The target is phosphoribosyl-dephospho-CoA transferase from Bacillales.

Target sequence: MDIRVHDLLRIPSVGSLIVDTPIPDWVCDSIDHANWVVVRRDIAKHGMVPVGIRGNSRSQRFPAFLPMDAIIEKVEPEDLIEQRLWKSSPRRSQIDAFNFLDKLIEIYSAYSLSWGPTGSIGFELASGVPTAHVGSDLDVVIRTPQRLVQSVAQELIKFHKSFPVRIDVQLETPLGAVSLVEYAKGSGSMLLRTDLGPRLVKDPWIIV

Starting antibody Fv, with each chain numbered sequentially: VH: QVQLQQSGPELVRPGASVKMSCKASGYIFTSSVSHWVKQRPGQALEWIGMIYLFDGSITLNQKFRGKATLNVDKSSNTAYMQLSSLTSEDSAVYYCAREVRYYVYWGQGTTLTVSS VL: DIQMTQSPASLSASVGETVTITCRASENVEDVLTWYQQKQGKSPQLLVYNTEFLAEGVPSRFSGSGSGTQFSLKINSLQPEDFGGYFCQHRYKSPYTFGGGTKLEVK

Modelled complex:
Amino acid sequence: MDIRVHDLLRIPSVGSLIVDTPIPDWVCDSIDHANWVVVRRDIAKHGMVPVGIRGNSRSQRFPAFLPMDAIIEKVEPEDLIEQRLWKSSPRRSQIDAFNFLDKLIEIYSAYSLSWGPTGSIGFELASGVPTAHVGSDLDVVIRTPQRLVQSVAQELIKFHKSFPVRIDVQLETPLGAVSLVEYAKGSGSMLLRTDLGPRLVKDPWIIV
Amino acid sequence: QVQLQQSGPELVRPGASVKMSCKASGYIFTSSVSHWVKQRPGQALEWIGMIYLFDGSITLNQKFRGKATLNVDKSSNTAYMQLSSLTSEDSAVYYCAREVRYYVYWGQGTTLTVSS
Amino acid sequence: DIQMTQSPASLSASVGETVTITCRASENVEDVLTWYQQKQGKSPQLLVYNTEFLAEGVPSRFSGSGSGTQFSLKINSLQPEDFGGYFCQHRYKSPYTFGGGTKLEVK
Repeated sequence: MDIRVHDLLRIPSVGSLIVDTPIPDWVCDSIDHANWVVVRRDIAKHGMVPVGIRGNSRSQRFPAFLPMDAIIEKVEPEDLIEQRLWKSSPRRSQIDAFNFLDKLIEIYSAYSLSWGPTGSIGFELASGVPTAHVGSDLDVVIRTPQRLVQSVAQELIKFHKSFPVRIDVQLETPLGAVSLVEYAKGSGSMLLRTDLGPRLVKDPWIIV
Repeated sequence: QVQLQQSGPELVRPGASVKMSCKASGYIFTSSVSHWVKQRPGQALEWIGMIYLFDGSITLNQKFRGKATLNVDKSSNTAYMQLSSLTSEDSAVYYCAREVRYYVYWGQGTTLTVSS
Repeated sequence: DIQMTQSPASLSASVGETVTITCRASENVEDVLTWYQQKQGKSPQLLVYNTEFLAEGVPSRFSGSGSGTQFSLKINSLQPEDFGGYFCQHRYKSPYTFGGGTKLEVK
């Protein structure tokens, strides 16, 4: 099973998690409401996937590991777009960010981009739990196994500025993640988030 | 596997009220939506409304305002519908349907007969 | 309310034939259309969501298409188990109305 950062994994229970510290009550509550976890960036361990659980506040973030055989279902951010899951959401008229996905499909298809929503929007579309709210940013991952042309990055930023919500895009390269905004600036060095931690790079697709 | 078990058939007099139940098992349902649907013999399905199990919020077809009342009990994973001021026009099979993401699972139906 | 007009109301066909059922919305419902199968005396079962995506376990001989106000369900190479009732439903905005149904009979 090919599992990537930002993928959503359905699990049987909080008991499936491998942890080094006692599980906080809010983590148990979160999994009881939605038995989904998000793949996070960390050093791979044999037979296990690094995962994260978020609570209702920004301070409620809990890292864990998940045994591969505990995965019931995998949903990629791209699956949410392919299946157009916001279209049939019972909250479609309440969450404006869902309707902006239609506009992004048109824009991103012009460049044949592989992409999908993450964060509270992506989590709600995968799990059905109402984690999005009226003011939610639209968090997006774009899969970039090959270099995204910088002028395309600049054009995407220009389109995003026309939206009434903030669109936060991460480019996932084979080496790690870089912010689209930072890449589009074209200034010398940029922050690449790798499995071994952040590092400054000149080109996020090139080793060294 | 998701299974929905609806309450048994009801025979009631005009003017009465009836409360039906729909219990789900097999999957976590706190993030699901319970729909209620009416089907009179030989007729099309008619959407009554829905209730979101997470927060109890309701969207009701205007046609059923004052007729149908929706509730949930999260602890038992059970949705309820009450029909009031019953008439012969309310005689039908009533389905619950549970929407989990894009999937819609249906109960077996509850037959209501309103007879004087 | 958005009205769903389904045609034909009944359809006779033989095993192995290909049939098409149509559903027309009185207003644009984008691609938010669902198809159900309902056999006599049974509850409905999901076939297709968001116009074209097959529910789990639905054979590939079923396909959905359309957009806006005009939608179709196609069944290739009919099998004995395909005979029964078929309904469309839009889920674009409340109330989520159904089509009048199509009765598919063996003949």

All the structures and binding outcomes described here come from computation, and none from measurement.

Heavy-chain Tyr102Ser, in CDR-H3, is predicted to leave binding about where it is in the starting design. The tyrosine rests against target Leu85, whereas the serine hydrogen-bonds to target Ser88. Elsewhere, heavy-chain Arg101 gains contact with target Trp36, while some packing on target Pro90 and Pro130 goes. The gains and losses may cancel, and the mutation is not kept.

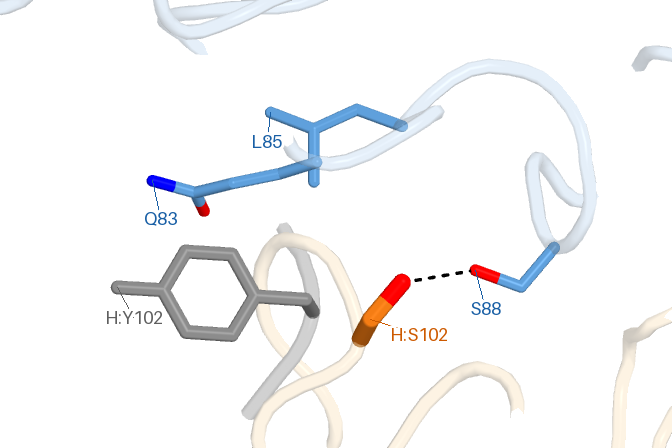
Heavy-chain Tyr102Ser is shown with the old side chain in gray, the new one in orange, and target Gln83, Leu85 and Ser88 in blue. The close-ups each come from a single predicted structure, whose polar contacts are dashed; the description keeps to bonds found in a majority of the models.

Heavy-chain Ser32Ala, in CDR-H1, is predicted to be harmless. Neither residue makes a lasting contact with the target, so the hydroxyl seems to matter little to the interface. With nothing gained, the serine stays.

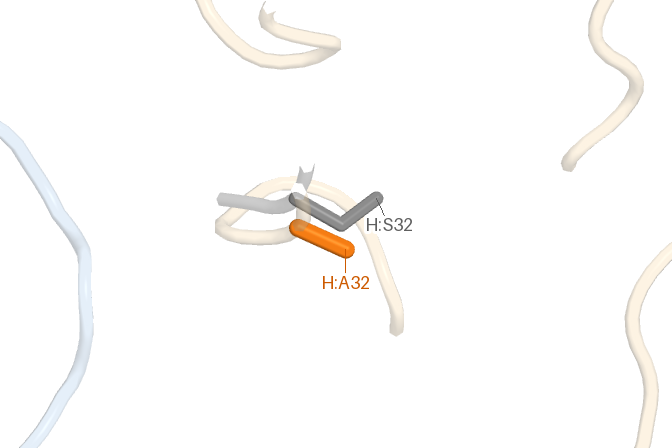
Heavy-chain Ser32Ala has no target residue near enough to be drawn.

Heavy-chain Tyr52Phe, in CDR-H2, makes no real difference to predicted binding. The tyrosine lies against target Arg91 and Pro130 and hydrogen-bonds to the backbone of Gly128. Phenylalanine gives up that bond and settles against target Pro90 and Arg91. The aromatic ring alone appears sufficient, though the tyrosine is retained.

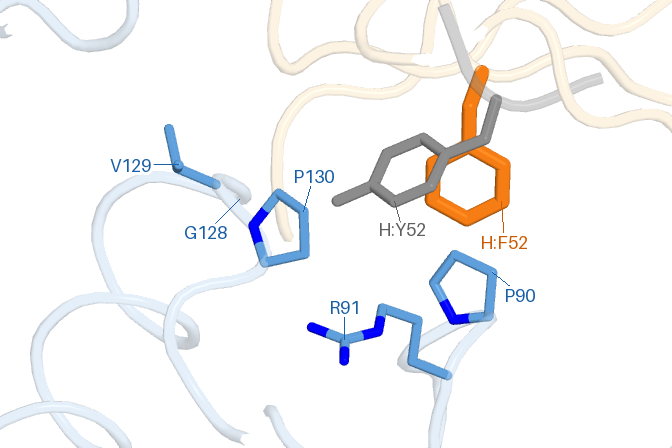
Heavy-chain Tyr52Phe is shown with target Pro90, Arg91, Gly128 and Pro130.

Heavy-chain Tyr52Arg + light-chain Tyr49Ile is predicted to impair binding severely. The mutant cannot be placed reliably on the target, so only the old contacts offer clues. Arginine would bring a positive charge close to target Arg91, and isoleucine cannot make the framework tyrosine's hydrogen bond to target Gln83. Either could be responsible, and both are dropped.

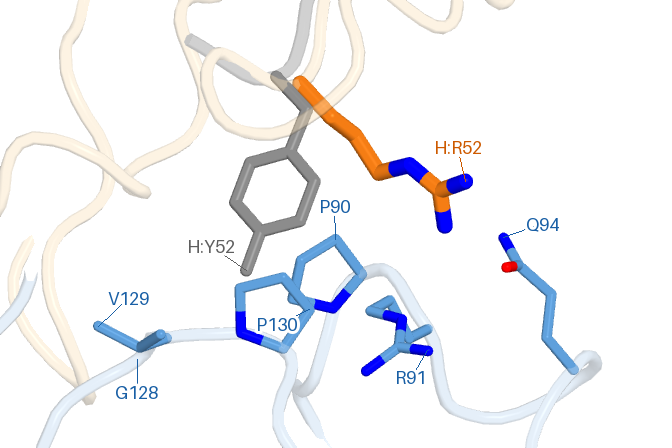
Heavy-chain Tyr52Arg is laid onto the earlier design's pose, near target Pro90, Arg91 and Pro130.

Light-chain Asp31Pro, in CDR-L1, is predicted to be very harmful. The aspartate lies against target Arg84 and Lys87 and forms salt bridges with them, while the mutant has no trustworthy bound arrangement. Losing the acid that complements this basic patch is a likely cause, although proline could also distort the loop.

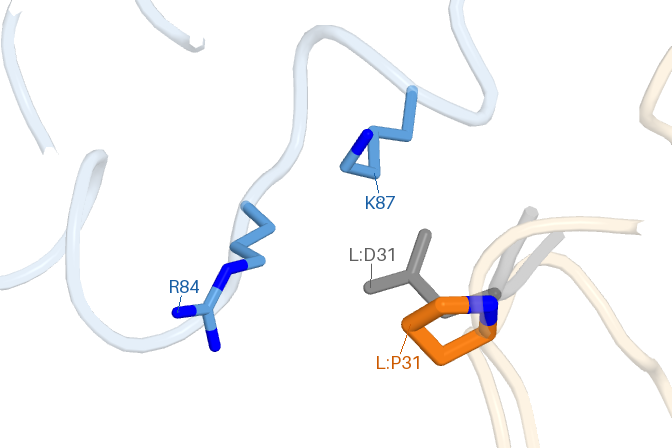
Light-chain Asp31Pro is shown beside target Arg84 and Lys87.

With heavy-chain Phe54Ala + light-chain Asp31Trp, predicted binding falls far below that of the starting design. Alanine removes a CDR-H2 ring that sits against target His33 and Pro130, and tryptophan puts a bulky, neutral group in place of the acid paired with target Arg84 and Lys87. The complex is too uncertain to read. The result fits a need for the aspartate, but does not separate the mutations.

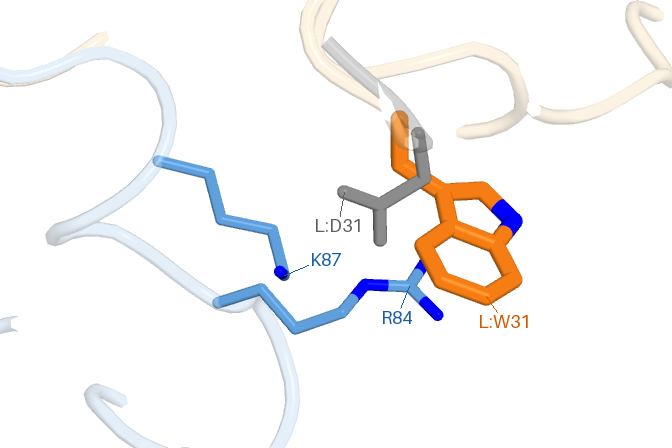
Light-chain Asp31Trp is shown with target Arg84 and Lys87.

Heavy-chain Tyr52Phe + Phe54Thr is predicted to impair binding, and again no dependable pose emerges. Since Tyr52Phe is neutral alone, suspicion falls on the threonine or on the combination. A small polar side chain may be a poor substitute for a hydrophobic one beside target His33 and Pro130. The starting design remains the best design so far.

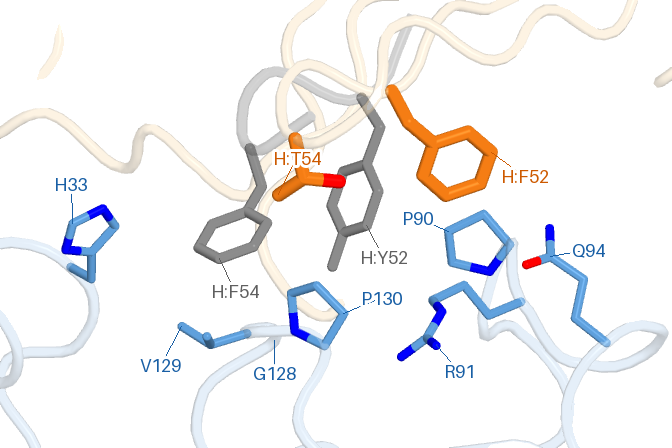
Heavy-chain Tyr52Phe + Phe54Thr is shown with target His33, Pro90, Arg91 and Pro130.

Heavy-chain Ile28Leu + light-chain Glu52Lys is predicted to be harmless. In CDR-H1, leucine loses the isoleucine's contact with target Asn35. In CDR-L2, lysine replaces a salt bridge to target Arg84 with a like charge nearby. Tolerance of this reversal suggests that the bridge contributes little, as is common for charge pairs exposed to water. Neither mutation is carried forward.

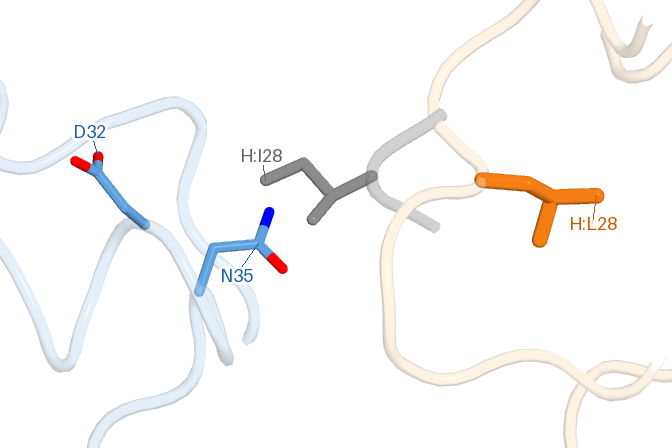
Heavy-chain Ile28Leu is shown near target Asp32 and Asn35.

Heavy-chain Ser31Pro, in CDR-H1, leaves predicted binding essentially unchanged. Proline keeps the serine's packing against target Gly128 and Val129 but loses its hydrogen bond to the backbone of target Ser127. That bond therefore looks dispensable, though proline offers no advantage and is not adopted.

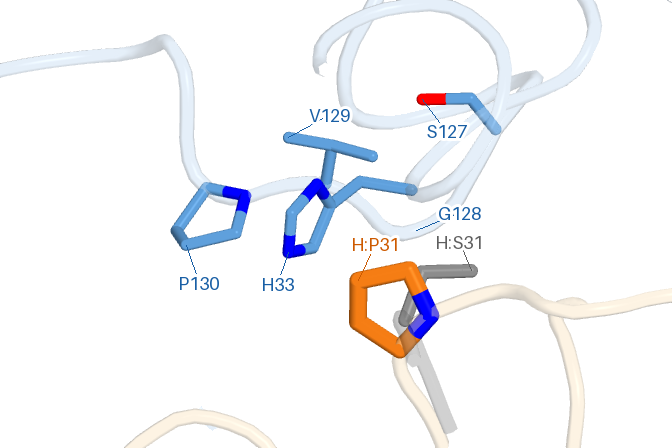
Heavy-chain Ser31Pro is shown with target Ser127, Gly128 and Val129.

Heavy-chain Ser31Gly is predicted to improve binding greatly. Glycine loses the hydrogen bond and only grazes target Ser127, Gly128 and Val129, but contacts appear elsewhere. Heavy-chain Tyr27 hydrogen-bonds to target Asn35, heavy-chain Tyr103 does so to target Glu73, and heavy-chain Arg101 meets target Trp36. Removing the side chain, or freeing the backbone, may let the surrounding loops seat better. This mutant becomes the best design so far.

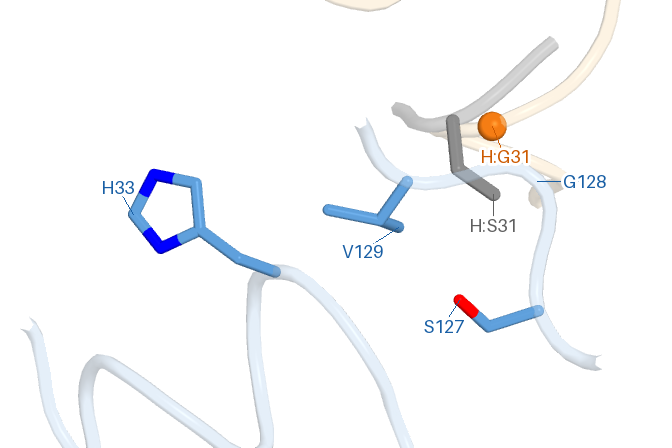
Heavy-chain Ser31Gly is shown with target His33, Ser127, Gly128 and Val129.

On that background, heavy-chain Phe54Val + Glu99Gln is predicted to be helpful. Valine keeps the contact with target His33 while giving up the ring's reach to Val129 and Pro130. In CDR-H3, where the glutamate has no steady partner on the target, glutamine hydrogen-bonds to the backbone of target Ser88. CDR-H1 contacts change too, with heavy-chain Tyr27 moving to target Ile72 and heavy-chain Phe29 taking its place against target Arg10. The benefit cannot be assigned to either mutation alone, and both are carried forward.

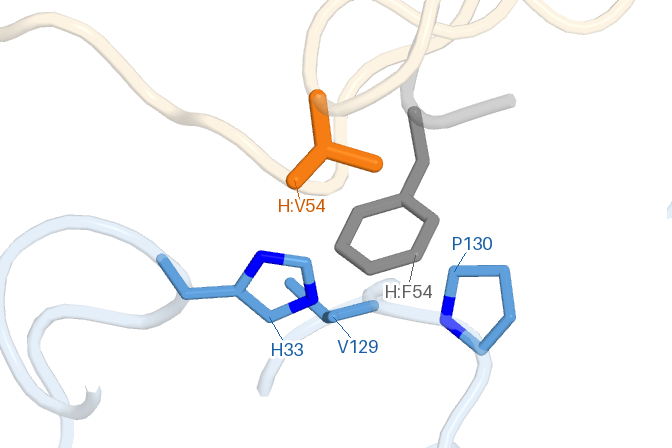
Heavy-chain Phe54Val is shown beside target His33, Val129 and Pro130.

Heavy-chain Gly31Thr + Val54Ile is predicted to impair binding sharply relative to the best design so far. Both mutations add bulk, threonine where glycine skims target Ser127 to Val129, and isoleucine beside target His33. Crowding is plausible, but there is no reliable pose to confirm it, and the pair is discarded.

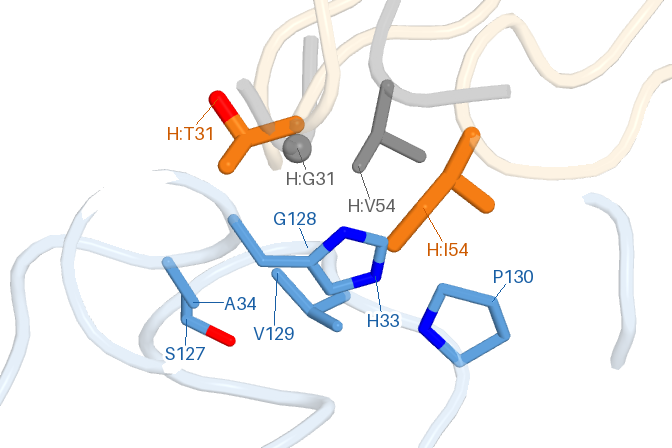
Heavy-chain Gly31Thr + Val54Ile is shown with target His33, Ser127, Gly128 and Val129.

Heavy-chain Gly31Asp is predicted to be very harmful on its own. The mutant finds no convincing position on the target. An aspartate would need room beside target Ser127, Gly128 and Val129, none of which offers a balancing charge, so both size and loss of hydration may count against it. Glycine stays.

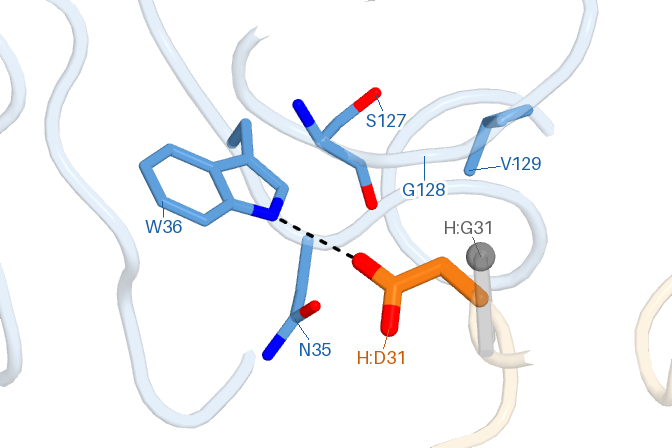
Heavy-chain Gly31Asp is shown with target Trp36, Ser127, Gly128 and Val129.

Heavy-chain Tyr102Arg is predicted to improve binding. In this background the tyrosine lies against target Gln83 and Leu85, and arginine preserves that packing while adding a hydrogen bond to Gln83. Its long aliphatic stem and polar tip seem well suited to this mixed surface. Light-chain Asn50 loses its bond to the target Gln83 backbone, and light-chain Glu52 its salt bridge to target Arg84, apparently at an affordable cost. The arginine joins the best design so far.

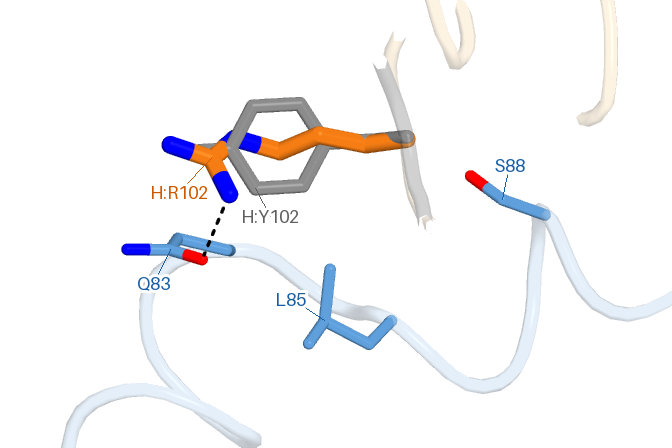
Heavy-chain Tyr102Arg is shown with target Gln83, Leu85 and Ser88.

For heavy-chain Gly31Asn + light-chain Tyr49Phe, the prediction is a large loss of binding. Asparagine restores the original serine's hydrogen bond to the target Ser127 backbone and its packing on Gly128 and Val129, while phenylalanine makes fuller contact with target Gln83. However, heavy-chain Tyr27 leaves target Ile72, and heavy-chain Phe29 leaves target Arg10 and Trp36. The asparagine may gain its local contacts at the expense of the rest of CDR-H1, although the light-chain mutation could contribute. Neither is kept.

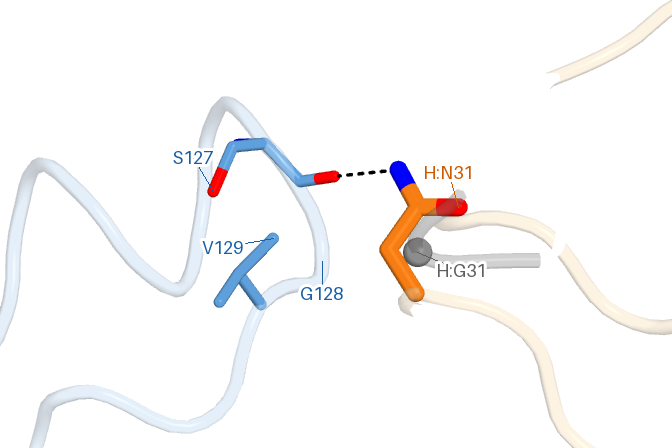
Heavy-chain Gly31Asn is shown beside target Ser127, Gly128 and Val129.

Heavy-chain Val54Ile + light-chain Val32Leu is predicted to be strongly harmful. Isoleucine touches target His33 just as valine does. In CDR-L1, leucine keeps the contact with target Lys87 and extends to target Arg92, which loses its packing with light-chain Tyr92. These modest changes do not explain so large an effect, and both valines stay.

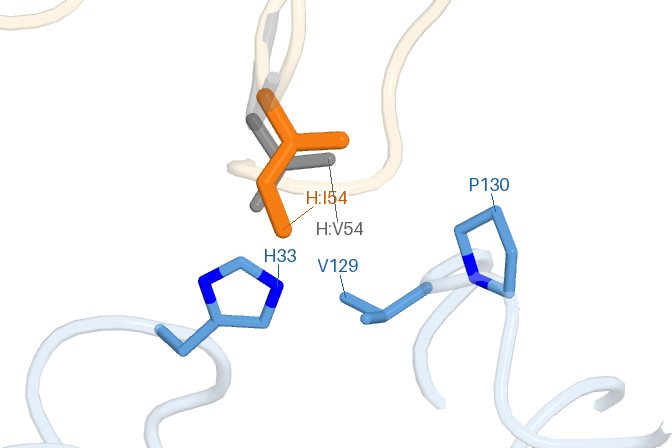
Heavy-chain Val54Ile is shown with target His33, Val129 and Pro130.

The best design overall carries heavy-chain Ser31Gly + Phe54Val + Glu99Gln + Tyr102Arg, with the light chain unchanged. It is predicted to bind far better than the starting design, and its interface is modelled with confidence.

Final sequence: VH: QVQLQQSGPELVRPGASVKMSCKASGYIFTGSVSHWVKQRPGQALEWIGMIYLVDGSITLNQKFRGKATLNVDKSSNTAYMQLSSLTSEDSAVYYCARQVRRYVYWGQGTTLTVSS VL: DIQMTQSPASLSASVGETVTITCRASENVEDVLTWYQQKQGKSPQLLVYNTEFLAEGVPSRFSGSGSGTQFSLKINSLQPEDFGGYFCQHRYKSPYTFGGGTKLEVK

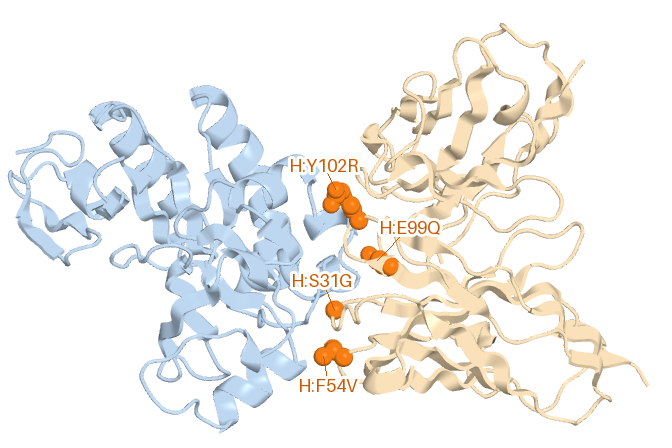
The whole final complex is shown with the target in pale blue, the binder in pale orange, and side chains that differ from the start as orange spheres.

Against this target, the predictions most clearly favor glycine at heavy-chain position 31, facing target Ser127 to Val129, and arginine at heavy-chain 102, where it both packs and hydrogen-bonds. They also favor heavy-chain Val54 and Gln99, tested only as a pair, which put a compact hydrophobic group on target His33 and a neutral amide at the target Ser88 backbone. Heavy-chain 52 appears to suit an aromatic ring near target Pro90, and light-chain 31 an acid paired with target Lys87.

Several positions that are never mutated also carry the modelled interface. Heavy-chain Tyr27 covers target Ile72, and heavy-chain Phe29 lies against target Arg10 and Trp36. Heavy-chain Arg101 forms a salt bridge with target Glu73, while light-chain Phe53 and Tyr92 rest on target Arg84 and Arg92, respectively.

The predictions argue against restoring a side chain at heavy-chain 31, even one that adds a hydrogen bond, and against replacing light-chain Asp31. On weaker evidence, from paired mutations, they also disfavor arginine at heavy-chain 52, alanine, threonine or isoleucine at heavy-chain 54, leucine at light-chain 32, and replacing light-chain Tyr49.